Biochemist: Which surface of the target does this antibody Fv cover? The target is the UPF0178 protein BA_3063/GBAA_3063/BAS2849.

Target sequence: MKIYVDADACPVKDVIIFEATKAEIPVILVTSFSHYSNAEQPKGVETIYVDSGADAADYRIMQLAQKEDLIVTQDYGLASLALAKGCIVLHHKGYKYTNENIEQLLQTRYLSAMVRKSGKRTKGPKPFTAEDKEKFRALFKSMIAL

Starting Fv: VH: EVQLQESGAELMKPGASVKISCKATGYNVVDYVMEWIKQRPGHSLEWIGEIFQSLKAAYYNEKVKGKVTFTADASSNTAYMQLSSLTSEDSAVYYCARSSKDNKYWGQGTTLTVSS VL: DIELTQSPATLSVTPGDSVSLSCRASQSVDRELHWYQQKSHESPRLLIKYATTLISGIPSRFSGSGSGTDFTLSINSVETEDFGVYFCQQDLLKVSTFGGGTKLDIK

Folding the sequences together gives this model.
């Protein structure tokens, strides 16, 4: 198993690195060059930089990820593709993408876009909380066990 | 070949501070999570917390927040646990431990006695 | 915090007997449960990780089962070296916890 993280806006990178290092599972952070950092990464963590552009990280992750690898992303399009490849796919808010729920998530995104096109405002995403982080930690640890 | 060697037994007075060391061999202490566990005589094991120095991350059991501080030093390859404001409730054996993919490595334990 | 309740507190057996030790969690810990053996005046020794995975070098007479809230450590044909205290640990949440222990004594 390897872990791929769509890292540009991932609020749980510290949790992923911490728990994956305990399990000795490699972590690959995929991020754009616009977020380049000289910061050292712990042993077992690699950063892959991609060009700044729509879906560049998604494309790179899908090239590298194999069946039974774990992917952390907030992008439903990437999640759908990764599920089809047989990956374990997690959202940073502490839920697992499934073939069943991905259809509902995509429909909700479509309806929200239609409301915005009508000139009505939708609520933005809720802020990421400490409770969300702990929910993700518990889920992530259970997925990397065995 | 992973080994953890803890500092020797400590006899302390109430209100003092103590720093227990855990020297690692066979790996770099800052590259892995180090756990600290307490065991009072006749009691179960109590998880105190853990440190991952390369992330500058430490997590503590809420019960010891403000009493315990973890550090690690790459040059000496040694992790440390400092306990402050010692009471008789702090009299215990203290273990450092490191989990790996295949096993868990433990220090030999440091006996702390706090005597009024 | 997740509480772990071990039973029985003490179990007296003769070498050659087969035994089962119970650990019950106050809420689901999924498979994040580990078993340790501690002999008198020694550090704990990991026996089983993730409920069922036997650690390399541990005798095959040890096995683990369960998931969620109910877990069992089994020892087939207890040997004299197996006497000591057994602890379960959960590591699912940020705060890890241990059970109270089961003492395995010679009858």

Structural biologist: It covers a largely helical surface. VH sits over target F18 and K22 and the loop residues E24 and P42, while VL meets the stretch from E134 to A145. Numbering is sequential along each chain. All structures and binding outcomes here are predictions from a modeled interface, not measurements.

Biochemist: What happens with L to F at position 55 of VH and R to F at position 31 of VL?

Structural biologist: Predicted affinity decreases. In CDR-H2, the ring keeps leucine's contacts with target I17 and F18 and also reaches D14 and P42. In CDR-L1, however, arginine's hydrogen bond to the target A145 backbone disappears with nothing to replace it. That loss may outweigh the added packing, though either mutation could be responsible.

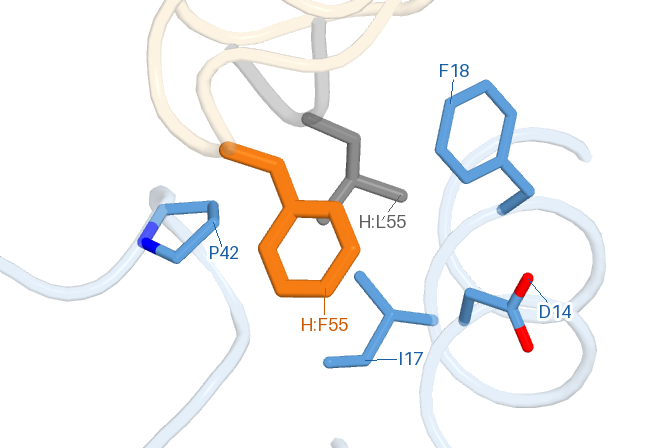
VH L to F at position 55 near target D14, I17, F18 and P42, with the old side chain gray, the new one orange and target residues blue. In every panel, a dashed line is a polar contact in that particular model; the discussion ignores those that don't recur across predictions.

Biochemist: How about S to N at position 99 of VH with D to S at position 91 of VL?

Structural biologist: Predicted affinity is essentially unchanged, so the parent sequence stays. The CDR-H3 asparagine only grazes target K22 and E24. In CDR-L3, serine gives up the salt bridge to target K141 but keeps the backbone hydrogen bond, suggesting that the charge is dispensable.

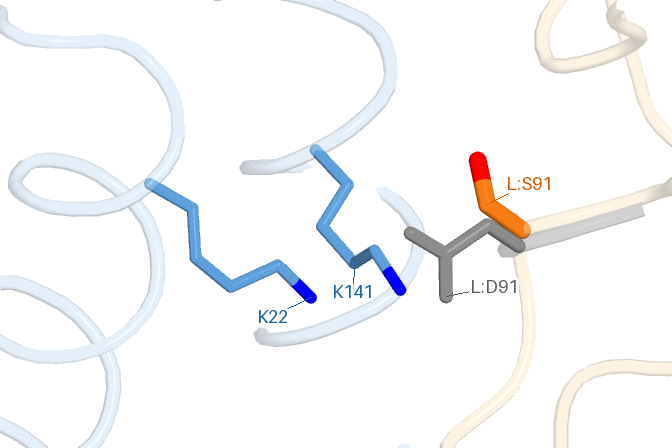
VL D to S at position 91, beside target K22 and K141.

Biochemist: And L to F at position 92 of VL?

Structural biologist: That is expected to hurt. Both CDR-L3 side chains rest against target A138, and the candidate even adds a backbone hydrogen bond to K141, so the contacts don't explain the decline.

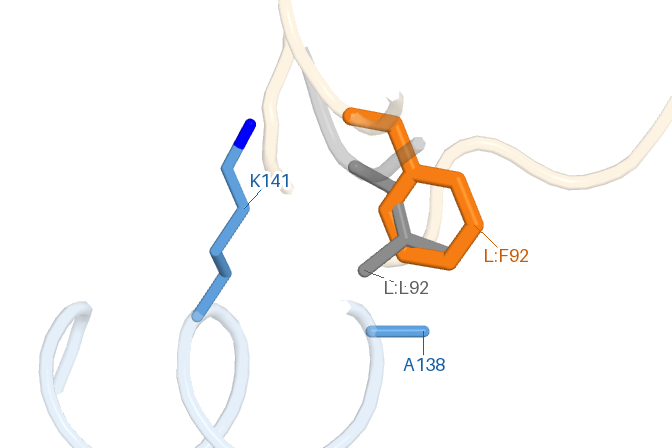
VL L to F at position 92, with target A138 and K141.

Biochemist: What does F to L at position 52 of VH do?

Structural biologist: Predicted affinity increases greatly, and this candidate becomes the parent sequence. The CDR-H2 leucine meets the same target residues as the ring: F18, T21 and P42. Elsewhere, VL K94 gains a backbone hydrogen bond to target E134. A smaller, more flexible hydrophobic side chain may let this Fv settle more comfortably.

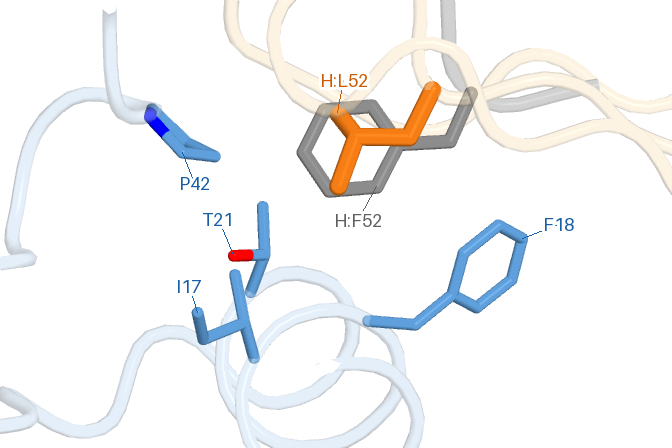
VH F to L at position 52, among target I17, F18, T21 and P42.

Biochemist: Suppose the reversal, L to F at position 52 of VH, comes with L to G at position 93 of VL?

Structural biologist: Predicted affinity decreases, so both leucines stay. Position 52 keeps its partners, but the CDR-L3 glycine loses leucine's packing against target E134. VL K94 also loses its hydrogen bond there, although VL D30 gains one to target S142. The reversal alone could account for the decline.

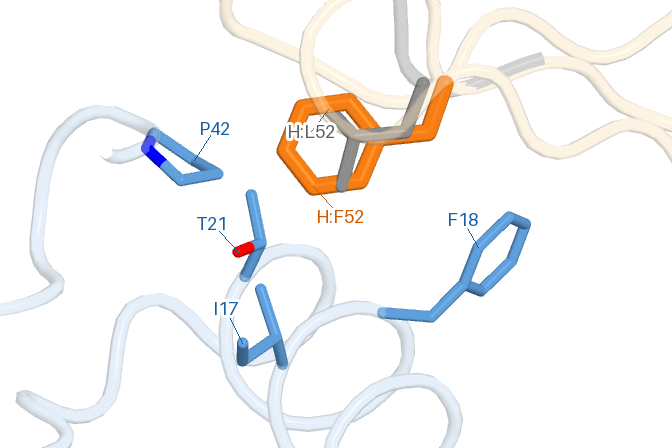
VH L to F at position 52, with target I17, F18, T21 and P42.

Biochemist: What about L to V at position 92 and K to Y at position 94, both in VL?

Structural biologist: The pair is expected to hurt. The shorter valine only skims target A138, where leucine packs. Tyrosine retains lysine's contact with target R137 but loses the backbone hydrogen bond to E134, while VL L93 gains one to R137. Looser packing at A138 is a possible cause, but neither mutation is isolated.

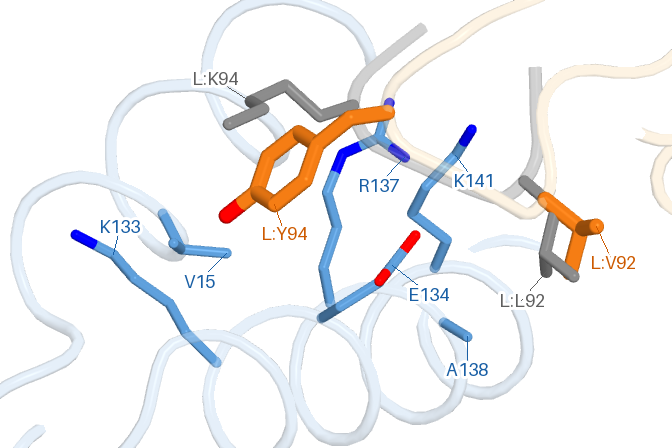
VL L to V at position 92 and K to Y at position 94, near target E134, R137, A138 and K141.

Biochemist: And within VH, I to P at position 51 with S to N at position 100?

Structural biologist: Predicted affinity decreases sharply. Only glancing contacts disappear: position 51 with target F18, and position 100 in CDR-H3 with K22. These hardly explain so large an effect. Proline restricts the backbone and lacks an amide hydrogen, so it might disturb the support for CDR-H2.

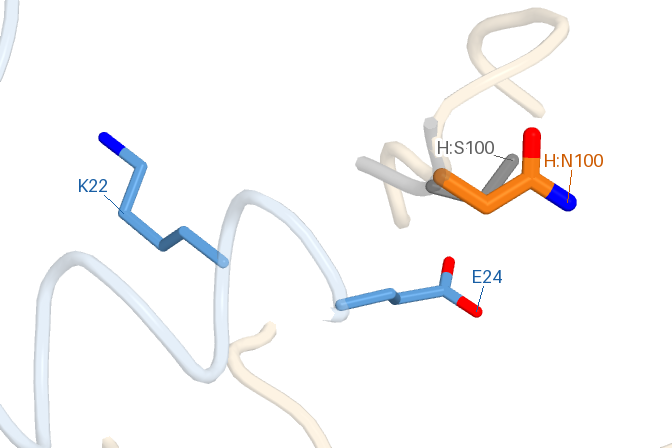
VH S to N at position 100, near target K22 and E24.

Biochemist: How does S to Y at position 99 of VH fare?

Structural biologist: It is expected to make little difference and isn't kept. Tyrosine lies against target K22, which serine scarcely reaches, and VH S100 gains a hydrogen bond to target E24. Added contact need not bring a predicted benefit.

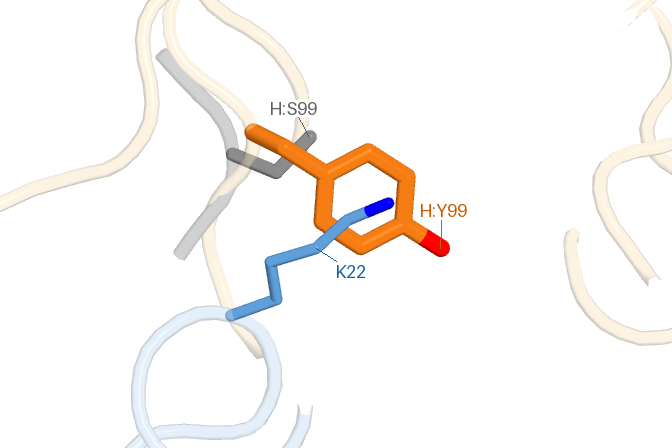
VH S to Y at position 99, beside target K22.

Biochemist: What of R to L at position 98 of VH with D to T at position 91 of VL?

Structural biologist: Predicted affinity holds about level, and the parent sequence stands. CDR-H3 loses its salt bridge to target E24, and CDR-L3 its bridge to K141, though the backbone hydrogen bond to K141 survives. VH K101 gains packing against target A23. Perhaps these bridges barely repay the cost of removing water from their charges.

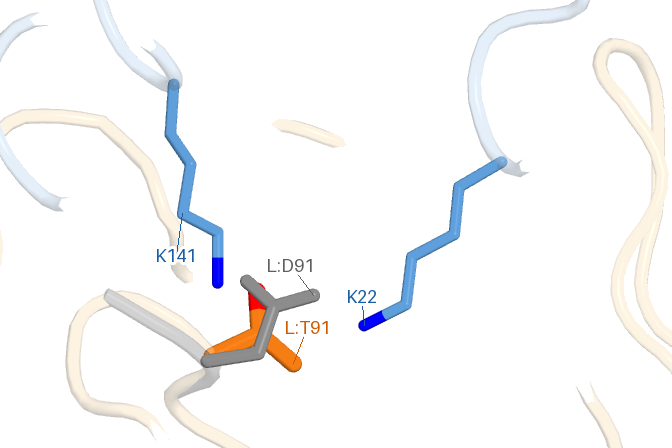
VL D to T at position 91, with target K22 and K141.

Biochemist: What happens with A to V at position 57 of VH and V to P at position 95 of VL?

Structural biologist: Predicted affinity increases, and both mutations enter the parent sequence. The larger CDR-H2 side chain keeps target F18 and reaches D14. VH Y59 gains packing and a hydrogen bond with target R137, while VL K94 trades its E134 hydrogen bond for a salt bridge to target E19. Position 95 makes no lasting target contact either way. The gain could reflect valine filling space, proline shaping CDR-L3, or both.

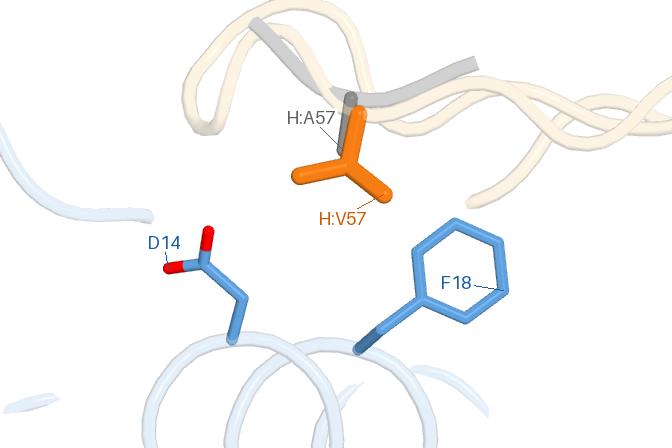
VH A to V at position 57, beside target D14 and F18.

Biochemist: And in VL, E to P at position 32 with L to M at position 92?

Structural biologist: Predicted affinity hardly moves, so neither is kept. Proline removes the CDR-L1 salt bridge to target K141, while flexible methionine preserves the packing against A138. A new bridge between VH E35 and target K22 may offset the loss.

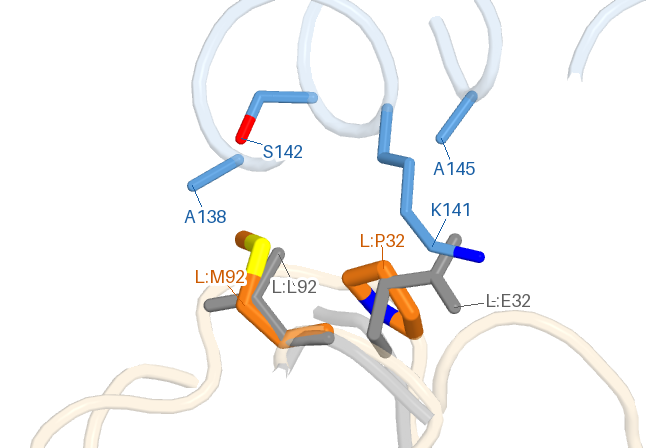
VL E to P at position 32 and L to M at position 92, near target A138, K141, S142 and A145.

Biochemist: What if L to F at position 52 of VH accompanies Y to T at position 50 of VL?

Structural biologist: The prediction is about the same, and the parent sequence stays. Phenylalanine adds target I17 to its contacts, VH V57 loses target D14, and the smaller CDR-L2 threonine only brushes target A145. Leucine's earlier advantage may depend on its neighbors, or the threonine may compensate.

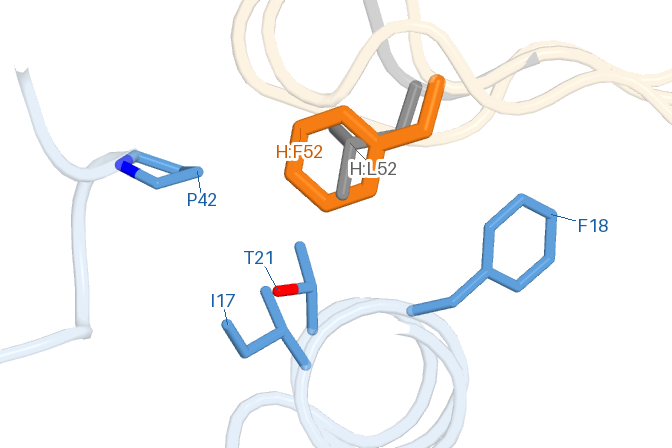
VH L to F at position 52, among target I17, F18, T21 and P42.

Biochemist: How about E to W at position 35 of VH and D to K at position 30 of VL?

Structural biologist: Together they are expected to be neutral, and neither carries forward. The CDR-H1 tryptophan packs against target K22, which glutamate hardly reaches. Position 30 in CDR-L1 stays at the fringe near target S142, which may explain why a charge reversal is tolerated.

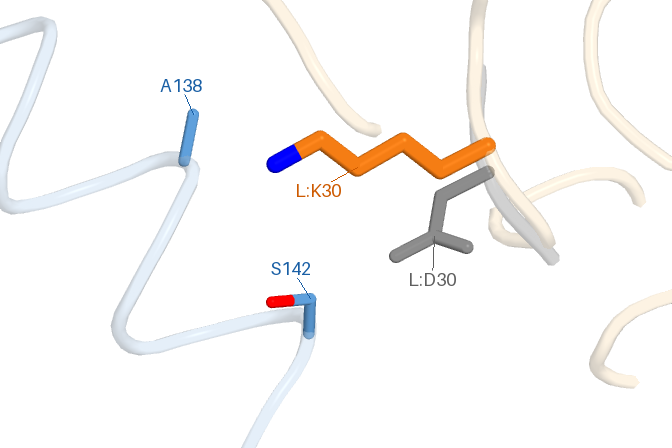
VL D to K at position 30, near target A138 and S142.

Biochemist: What follows from E to Q at position 50 and S to D at position 54 of VH?

Structural biologist: They are expected to hurt badly. Both CDR-H2 positions keep their packing, against target F18 and P42 respectively, but glutamine reduces the K22 salt bridge to a hydrogen bond. Removing the like-charge pairing with target E19 and gaining a VH E35 bridge to K22 don't rescue the candidate. The charge at 50 may matter, or aspartate may be costly beside nonpolar P42.

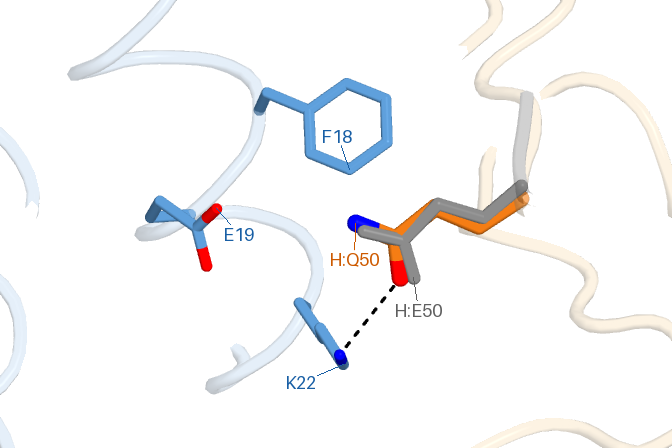
VH E to Q at position 50, with target F18, E19 and K22.

Biochemist: And E to L at position 32 with K to L at position 94, both in VL?

Structural biologist: The pair is expected to help and joins the parent sequence. VL L32 replaces a salt bridge to target K141 with packing against K141 and S142. VL L94 still lies against target R137. It gives up the E19 bridge but removes a positive charge close to target K22, R137 and K141. VL Y50 also reaches target L146, while VH L52 loses P42. Reduced repulsion and nonpolar contact with the long lysine and arginine stems plausibly contribute.

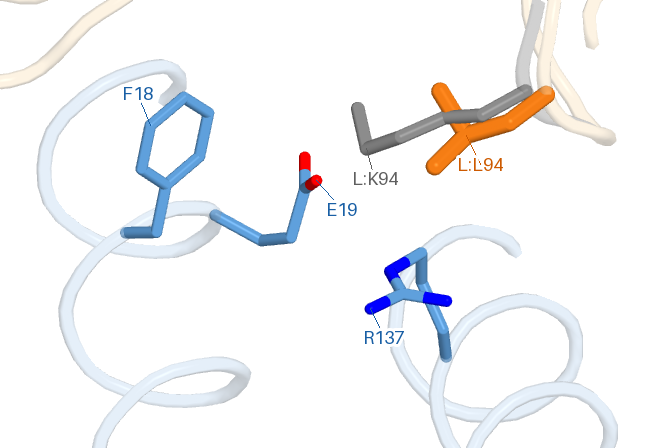
VL K to L at position 94, near target F18, E19 and R137.

Biochemist: What does S to Y at position 100 of VH do?

Structural biologist: Predicted affinity stays much the same, so serine remains. Serine lightly touches target K22 and E24, and tyrosine merely grazes E24, so the ring appears to find no useful surface.

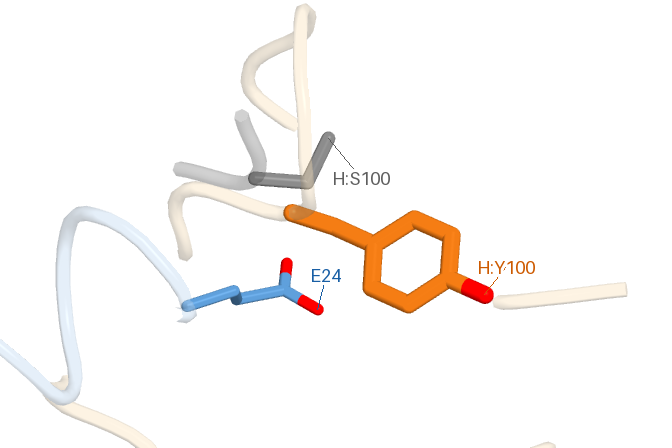
VH S to Y at position 100, beside target E24.

Biochemist: Which design is best overall?

Structural biologist: It carries F to L at position 52 and A to V at position 57 in VH, plus E to L at position 32, K to L at position 94 and V to P at position 95 in VL. Its predicted affinity is far above the starting design's, and its interface is modeled with confidence.

Final Fv: VH: EVQLQESGAELMKPGASVKISCKATGYNVVDYVMEWIKQRPGHSLEWIGEILQSLKVAYYNEKVKGKVTFTADASSNTAYMQLSSLTSEDSAVYYCARSSKDNKYWGQGTTLTVSS VL: DIELTQSPATLSVTPGDSVSLSCRASQSVDRLLHWYQQKSHESPRLLIKYATTLISGIPSRFSGSGSGTDFTLSINSVETEDFGVYFCQQDLLLPSTFGGGTKLDIK

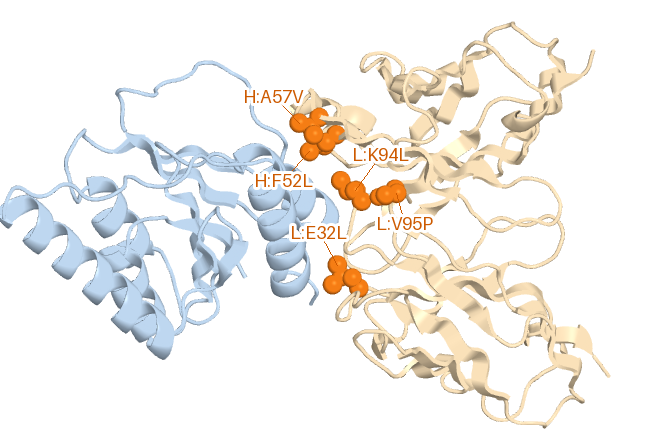
The final complex, with the target pale blue, the binder pale orange and side chains that differ from the start as orange spheres.

Biochemist: So what does this target want from a binder?

Structural biologist: The predictions favor hydrophobic packing around target F18 from VH V33, L52, L55, V57 and Y59, with acidic VH E50 facing target K22. In VL, they favor leucines at 32, 92 and 94 against target K141, A138 and R137, alongside P95 and an R31 that hydrogen-bonds to the target A145 backbone. Of the retained mutations, only VH L52 shows a benefit in isolation.

They disfavor phenylalanine at VL 92. Paired mutations also suggest avoiding proline at VH 51, neutralizing VH E50 while making VH 54 acidic, and placing positive charge at VL 94. Extra aromatic bulk at VH 99 or 100 brings no predicted gain.